# Mutating a nanobody against a ribonuclease P protein

The target is the ribonuclease P protein component of Listeria monocytogenes serovar 1/2a.

Target sequence: MKKKYRIKKNDDFQKVFRRGKSFANRQFVVYTLKQEGSNHFRIGLSVSKKIGNAVCRNRIKRYIRQSFHELESQINPENEYIIIARKPAANMDFHEVKKSLIHVLKVGRVLKQKPNNSK

Starting nanobody, numbered sequentially along the chain: EVQLVESGGGLVQPGRSLTLSCAASGFLDDGDPMGWYRQAPGKQRELVAAILDDLIGYADSVKGRFTISRDNAKNSIYLQMNSLRPEDTALYYCAAKKYGRTSKTYWGQGTQVTVSS

Here is the predicted structure of the unmutated complex.
Amino acid sequence: MKKKYRIKKNDDFQKVFRRGKSFANRQFVVYTLKQEGSNHFRIGLSVSKKIGNAVCRNRIKRYIRQSFHELESQINPENEYIIIARKPAANMDFHEVKKSLIHVLKVGRVLKQKPNNSK
Amino acid sequence: EVQLVESGGGLVQPGRSLTLSCAASGFLDDGDPMGWYRQAPGKQRELVAAILDDLIGYADSVKGRFTISRDNAKNSIYLQMNSLRPEDTALYYCAAKKYGRTSKTYWGQGTQVTVSS
């Protein structure tokens, strides 16, 4: 994932911590905040050390980054996200991570969906 | 169920340094963000610094002077405060955010920092 999709140093993290809304499923906790004027989303990642060693944690980070890259067209470009992986994510492969991320982002109502016929 | 205990406050002269500590007990882990807030008399409580893993953020008024750190083995966070100014005088609170049935912020009782000649 390109550097522009990462939370820049510390400027934005404190705002998400202070004002962000949160939602979760078994595998992930997500904090999000709208950053007005941004033309692309940003993510920050925290992967619990309970998931495993550095190799294991970096693999889960890669899966999260790739999942957001593949979901880019469905994600509001003004939003920033903090994604916290919990212990139940420890043995997930990429497809399981992506499926769980889609689920948790729907819980937070931050994925774009086609209306179900608006009538 | 989460208790936070701050320590390290005191009276110091301008330009000096002070280190605050916050020990957490109860159900906190490395995925629970933590931070420092402060409240001066007659003012609203404001965020000073926040930490989650390698994500760290500071209020503009303290950037370059304050450093937050976390020791997960001791379940503690610290605030190194350098180049203290009278306007840093406040009651400093440790905070932790924990996701459960609802999002909840836990607060310590605070430790007083007074910067005066």

All structures and binding outcomes here are computed predictions, not measurements.

1. We begin with L52I/D53A/I56T, all in CDR2, which is inferior to the starting design by the score. L52 rests against target F13, S46 and I84; isoleucine keeps I84, meets target F17 and Y31, and bonds to S46 through its backbone. A53 only brushes that serine, and position 56 stays peripheral. The whole nanobody shifts, so we cannot blame one mutation, and the start remains our working design.

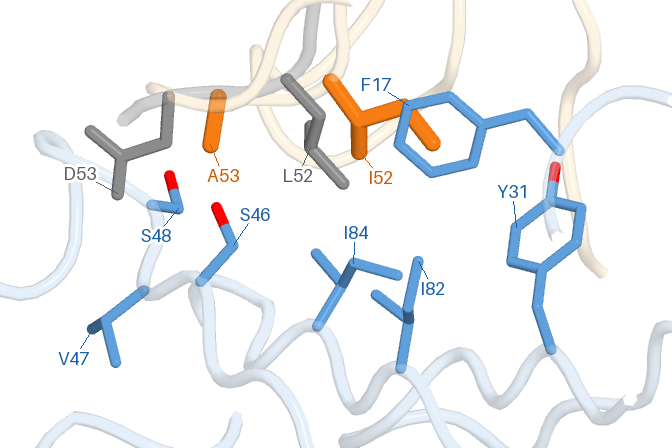
L52I/D53A near target F17, Y31, S46 and I84, with old side chains gray, new ones orange and target residues blue. Only one of the repeated predictions is pictured each time, with dashes for its possible hydrogen bonds; the text goes by what most predictions agree on, which may be fewer bonds.

2. I56T alone is far inferior by the score. Both isoleucine and the smaller, more polar threonine merely graze target N10 and F13, so local contacts do not explain the drop. Over in CDR1, D30 loses its hydrogen bonds to target S48 and the K49 backbone, which suggests an indirect cost.

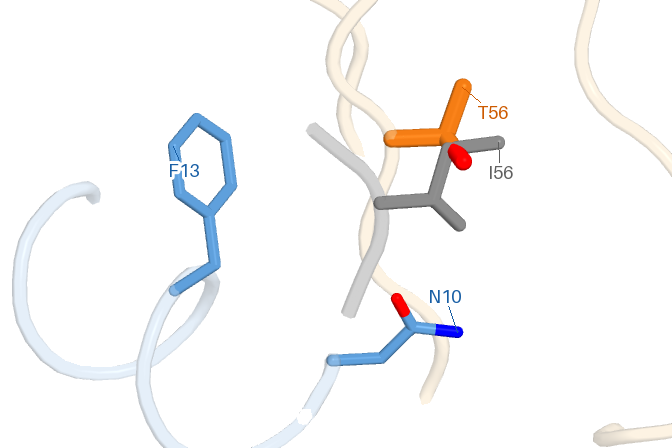
I56T beside target N10 and F13.

3. P33Y/A50S, spanning CDR1 and CDR2, is superior by the score. Originally P33 lies against target F17 and Y31, and A50 against target F13 and F17. Both replacements bring a hydroxyl and hydrogen-bond to target Q14, while Y33 keeps F17. The pose also moves, and binder D30 forms a salt bridge with target K50. Any of these changes may contribute, and the pair enters the working design.

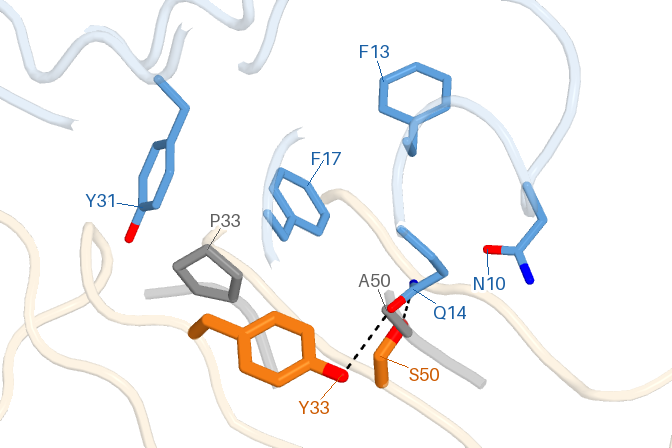
P33Y/A50S with target F13, Q14, F17 and Y31.

4. By the score, the CDR2 variant S50A/D53G/I56T is inferior to this new working design. Alanine cannot make serine's bond to target Q14, and binder Y33 loses its own as well. Glycine gives up the hydrogen bonds from D53 to target S46 and S48 and its salt bridge with target K50, while T56 offers little. The combined loss of polar contacts is a plausible cause.

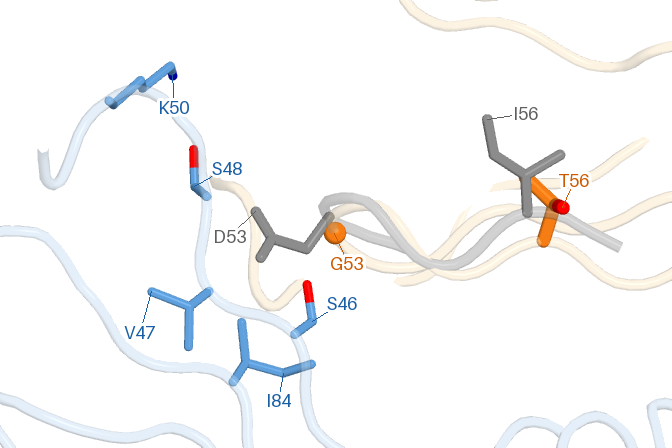
D53G/I56T, shown with target S46, S48, K50 and I84.

5. Y33V, in CDR1, is inferior by the score. Valine sits against the rings of target F17 and Y31 but has no hydroxyl for target Q14. Binder S50 also lets go of Q14, so in this setting the added nonpolar contact seems not to repay the lost bonds.

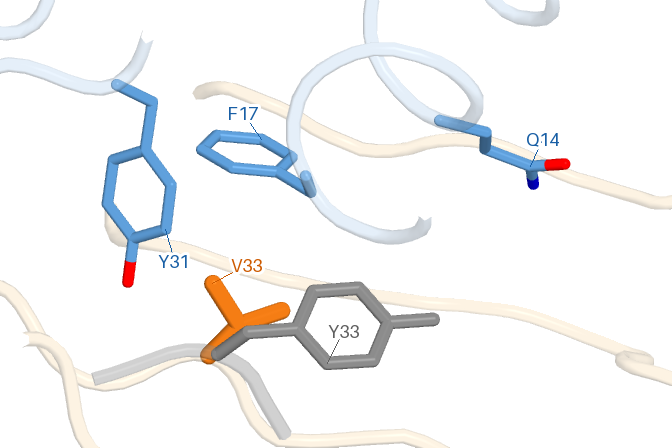
Y33V among target Q14, F17 and Y31.

6. Next comes Y33T/K104Q, inferior by the score. Threonine keeps contact with target F17, but its hydroxyl, on a much shorter side chain, does not reproduce tyrosine's bond to target Q14. Position 104, in CDR3, has no stable contact before or after. That points toward position 33 without isolating it.

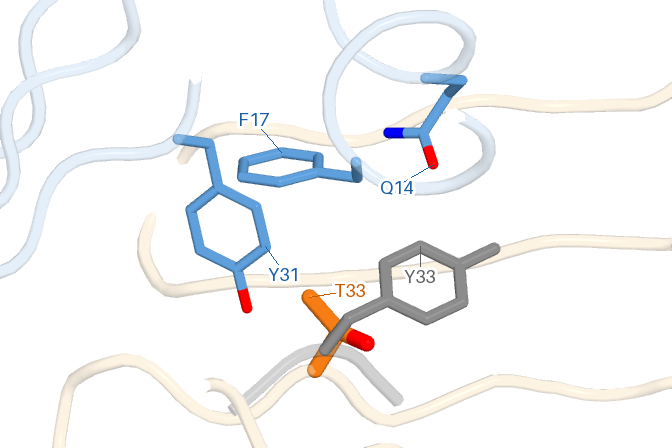
Y33T with target Q14, F17 and Y31.

7. Y33V/D53G/I56T is about level with the working design by the score. Valine again trades target Q14 for target Y31, glycine drops the polar network of D53, and T56 only skims the surface. Binder D30 gains a hydrogen bond to target S48 and binder S50 settles against target F17, which may compensate. We keep the design from variant 3.

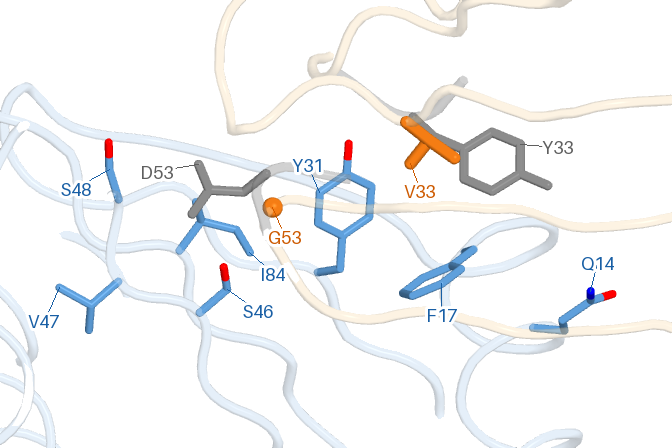
Y33V/D53G with target Q14, F17, Y31, S46 and S48.

8. Y33V/D53G/D54T is slightly superior by the score. V33 lies against target F17 and Y31, and G53 hardly reaches target S46. In CDR2, T54 preserves the aspartate's hydrogen bonds to S46 and its contact with target S48, while binder L55 gains target I82. Shedding two charges may let the loop fit a partly nonpolar surface, though no mutation earns the credit alone. All three are carried forward.

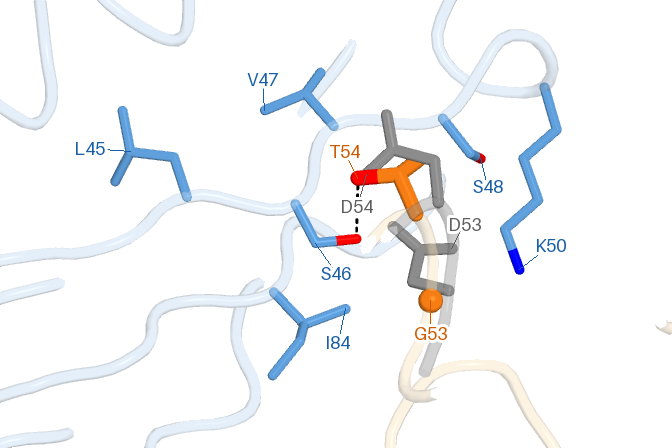
D53G/D54T beside target L45, S46, V47 and S48.

9. On this background, I56T leaves the score essentially unchanged. Isoleucine grazes target N10, and threonine adds only faint contact with target F13 and F17. The same mutation is very costly in variant 2, so its effect evidently depends on the surrounding sequence and pose. I56 stays.

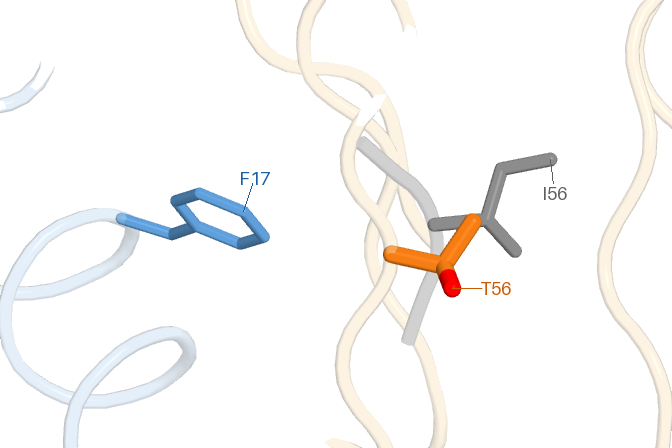
I56T near target F17.

10. L52I/T54D/G57A, all in CDR2, proves inferior by the score. Isoleucine loses leucine's contact with target I82, D54 keeps the bonds to target S46, and A57 gains contact and a backbone hydrogen bond with target Q14. Binder L55 also leaves I82, and binder V33 leaves target F17. The lost nonpolar packing may outweigh the new bond.

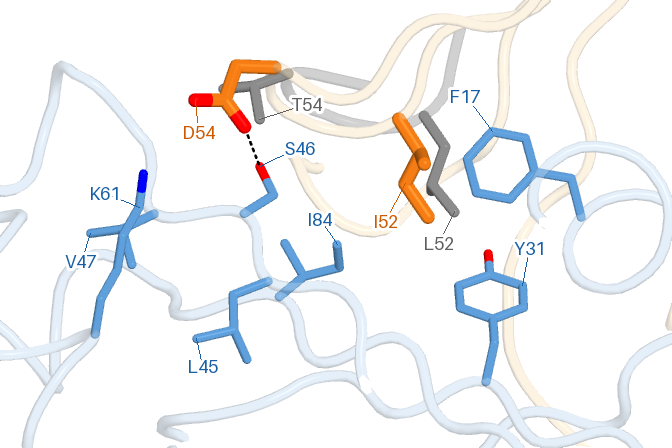
L52I/T54D with target F17, Y31, S46 and I84.

11. With K97I, in CDR3, the score is about the same. Lysine donates hydrogen bonds to the backbone of target F17 and R18, whereas isoleucine leans against those residues. One kind of contact appears to substitute for the other, and the working design keeps lysine.

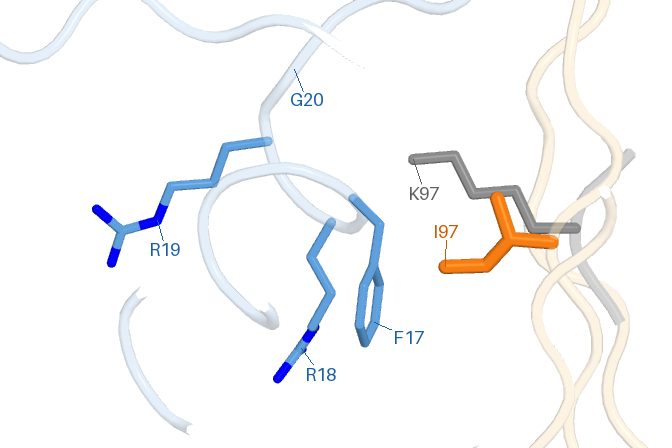
K97I beside target F17, R18, R19 and G20.

12. L52I/L55I, which moves the branch point of two CDR2 side chains, is inferior by the score. Both leucines reach target I82 and neither isoleucine does, although I55 picks up target F17. Binder Y99 also loses its hydrogen bond to target R86. Since size and hydrophobicity hardly change, shape probably matters here.

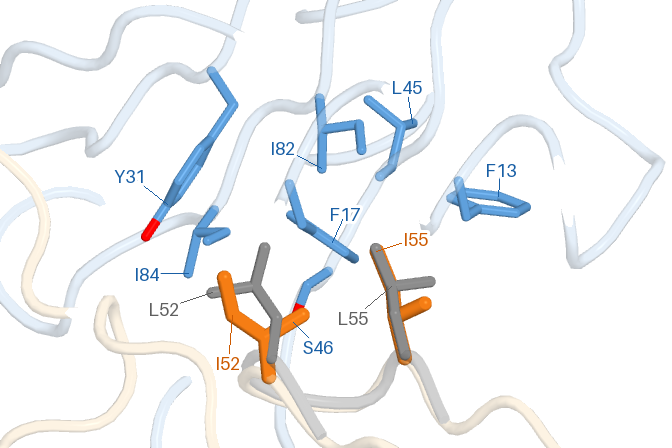
L52I/L55I among target F13, F17, Y31, I82 and I84.

13. L52I/I56H roughly ties with the working design by the score. Position 52 keeps target I84 but exchanges target F17, Y31 and I82 for V16, and the histidine stays at the margin. Binder framework residues Y37 and L47 now meet F17, perhaps offsetting the loss. Neither mutation is kept.

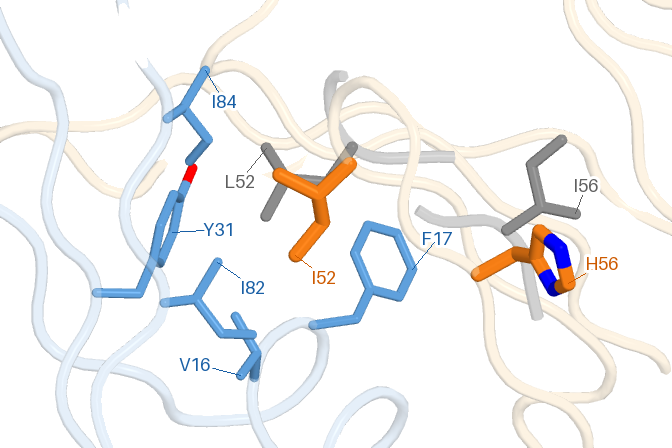
L52I/I56H with target V16, F17, Y31, I82 and I84.

14. R101Q, in CDR3, is probably inferior by the score. Arginine only brushes target S22, and the neutral glutamine makes no lasting contact. Its neighbor T102 gains contacts with target G20 and Y31, so the interface gives no clear reason for a decline.

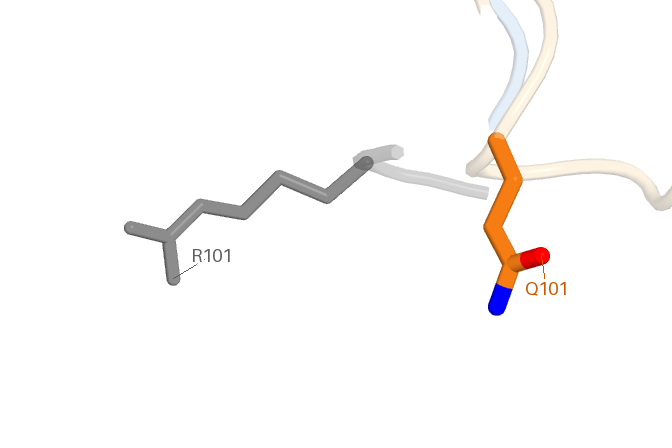
R101Q, with the old binder laid onto the new pose and no target residue close enough to draw.

15. S50H/G100L is inferior by the score. In CDR2, histidine stays against target F17 but lacks serine's bond to target Q14. In CDR3, glycine's backbone bond to target S22 disappears, and leucine finds no steady partner. Both sites may have little room for bulk, but the pair cannot tell us which matters more.

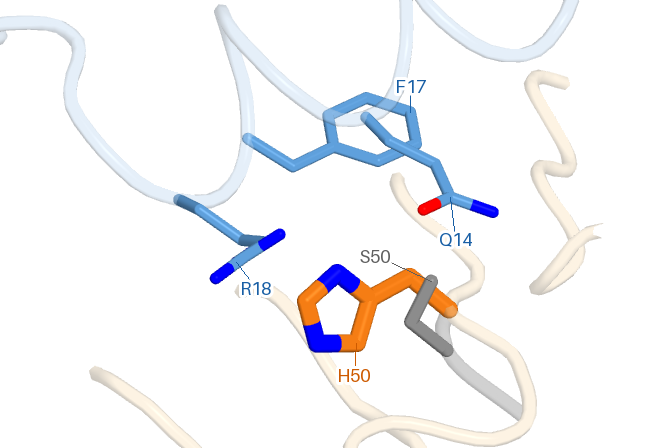
S50H near target Q14, F17 and R18.

16. I56D/K97E puts acids in CDR2 and CDR3 and comes out about even by the score. D56 turns a glancing contact with target N10 into a hydrogen bond. Glutamate cannot donate lysine's bonds to the backbone of target F17 and R18. Gain and loss may cancel, and the working design stands.

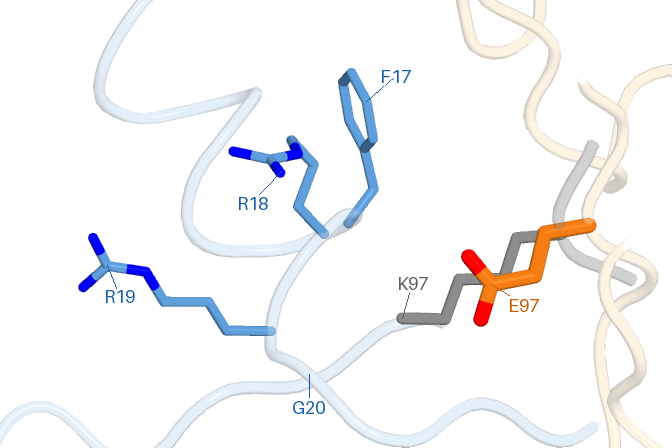
K97E with target F17, R18, R19 and G20.

17. S50A, restoring the original CDR2 residue, is superior by the score. Serine bonds to target Q14 and touches target F17; alanine instead sits against target F13. Binder L47 also gains F13, binder Y37 gains F17, and binder V33 moves from target Y31 to V16. Removing the hydroxyl plausibly lets these nonpolar groups settle on the target helix. Variant 4 includes this mutation in different company, so the benefit may depend on context. Here we adopt it.

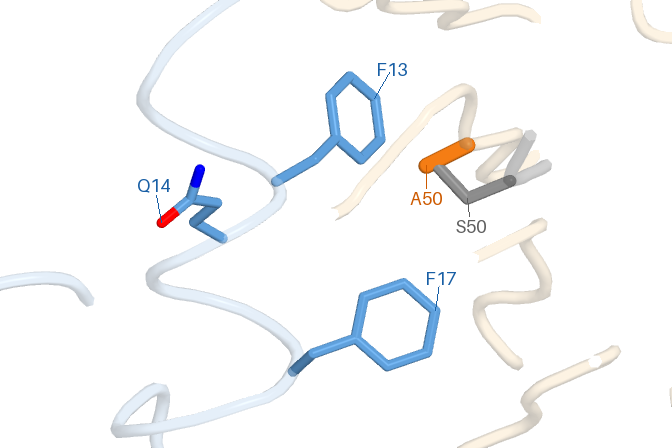
S50A beside target F13, Q14 and F17.

18. G31A/L52I/I56T is inferior by the score to the updated working design. In CDR1, A31 keeps the backbone bond to target Y31 and adds target V29 and I84. Position 52 swaps target Y31 for V16, and position 56 remains marginal. Binder D30 and K97 lose hydrogen bonds to target S48 and the V16 backbone, respectively, which may cost more than the new packing returns.

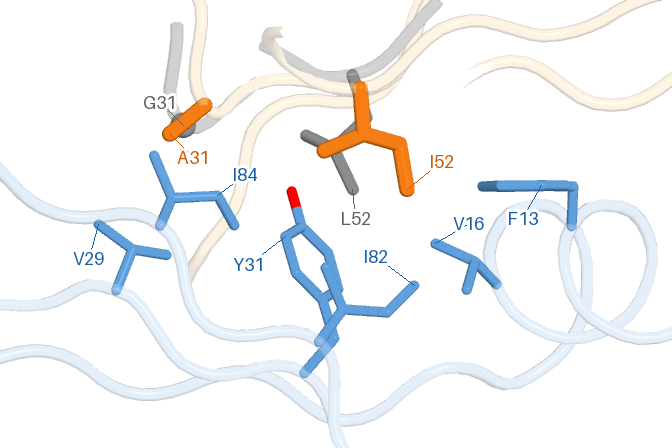
G31A/L52I among target V16, V29, Y31, I82 and I84.

19. G53T/G57W, replacing two CDR2 glycines, is far inferior by the score. Where the glycines scarcely meet the target, T53 bonds to target S46 and W57 lies against target N10 and Q14. But the nanobody shifts, and its D30, V33 and Y37 lose their respective interactions with target S48, V16 and F17. Added bulk or reduced backbone freedom may force that move.

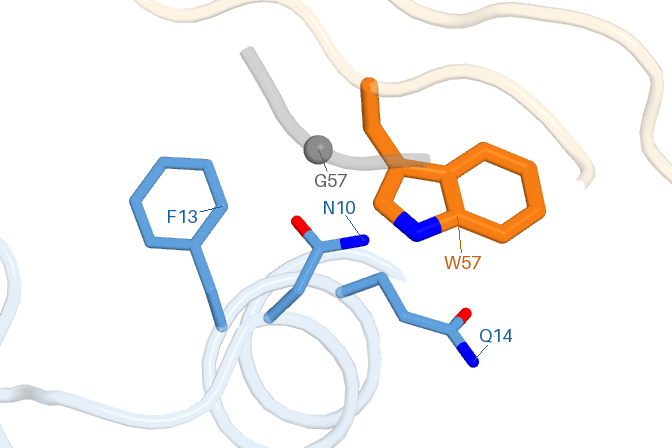
G57W near target N10, F13 and Q14.

The best design overall is variant 17, which differs from the start by P33V/D53G/D54T. It is far superior to the start by the score, and its interface is predicted with confidence.

Final sequence: EVQLVESGGGLVQPGRSLTLSCAASGFLDDGDVMGWYRQAPGKQRELVAAILGTLIGYADSVKGRFTISRDNAKNSIYLQMNSLRPEDTALYYCAAKKYGRTSKTYWGQGTQVTVSS

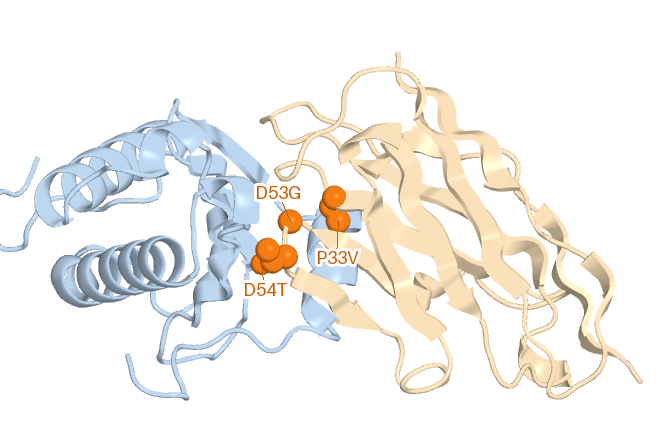
The final complex, with the target pale blue, the binder pale orange and side chains that differ from the start as orange spheres.

So what does this target want? The predictions favor nonpolar cover for its helix residues F13, V16 and F17, supplied by binder V33 and A50 together with framework Y37 and L47. They favor leucine at binder position 52, spanning target F13, Y31, I82 and I84, and at position 55, against target G44 and L45. In CDR3, aromatic Y99 covers target A24, V29 and Y31 while bonding to target R86.

Around that core, the favored contacts are polar. Acidic binder D30 pairs with target S48 and K50, and neutral T54, following flexible G53, bonds through its backbone to target S46. Binder G31 and G100 make backbone bonds to target Y31 and S22. Binder position 97 appears more tolerant of change.

The predictions argue against enlarging the small binder residues at 50, 53, 57 and 100, and against isoleucine at 52 or 55, although that evidence comes mostly from combined mutations. I56T alone is neutral at best. Above all, a new local contact can come with losses elsewhere, so predicted binding has to be judged across the whole interface.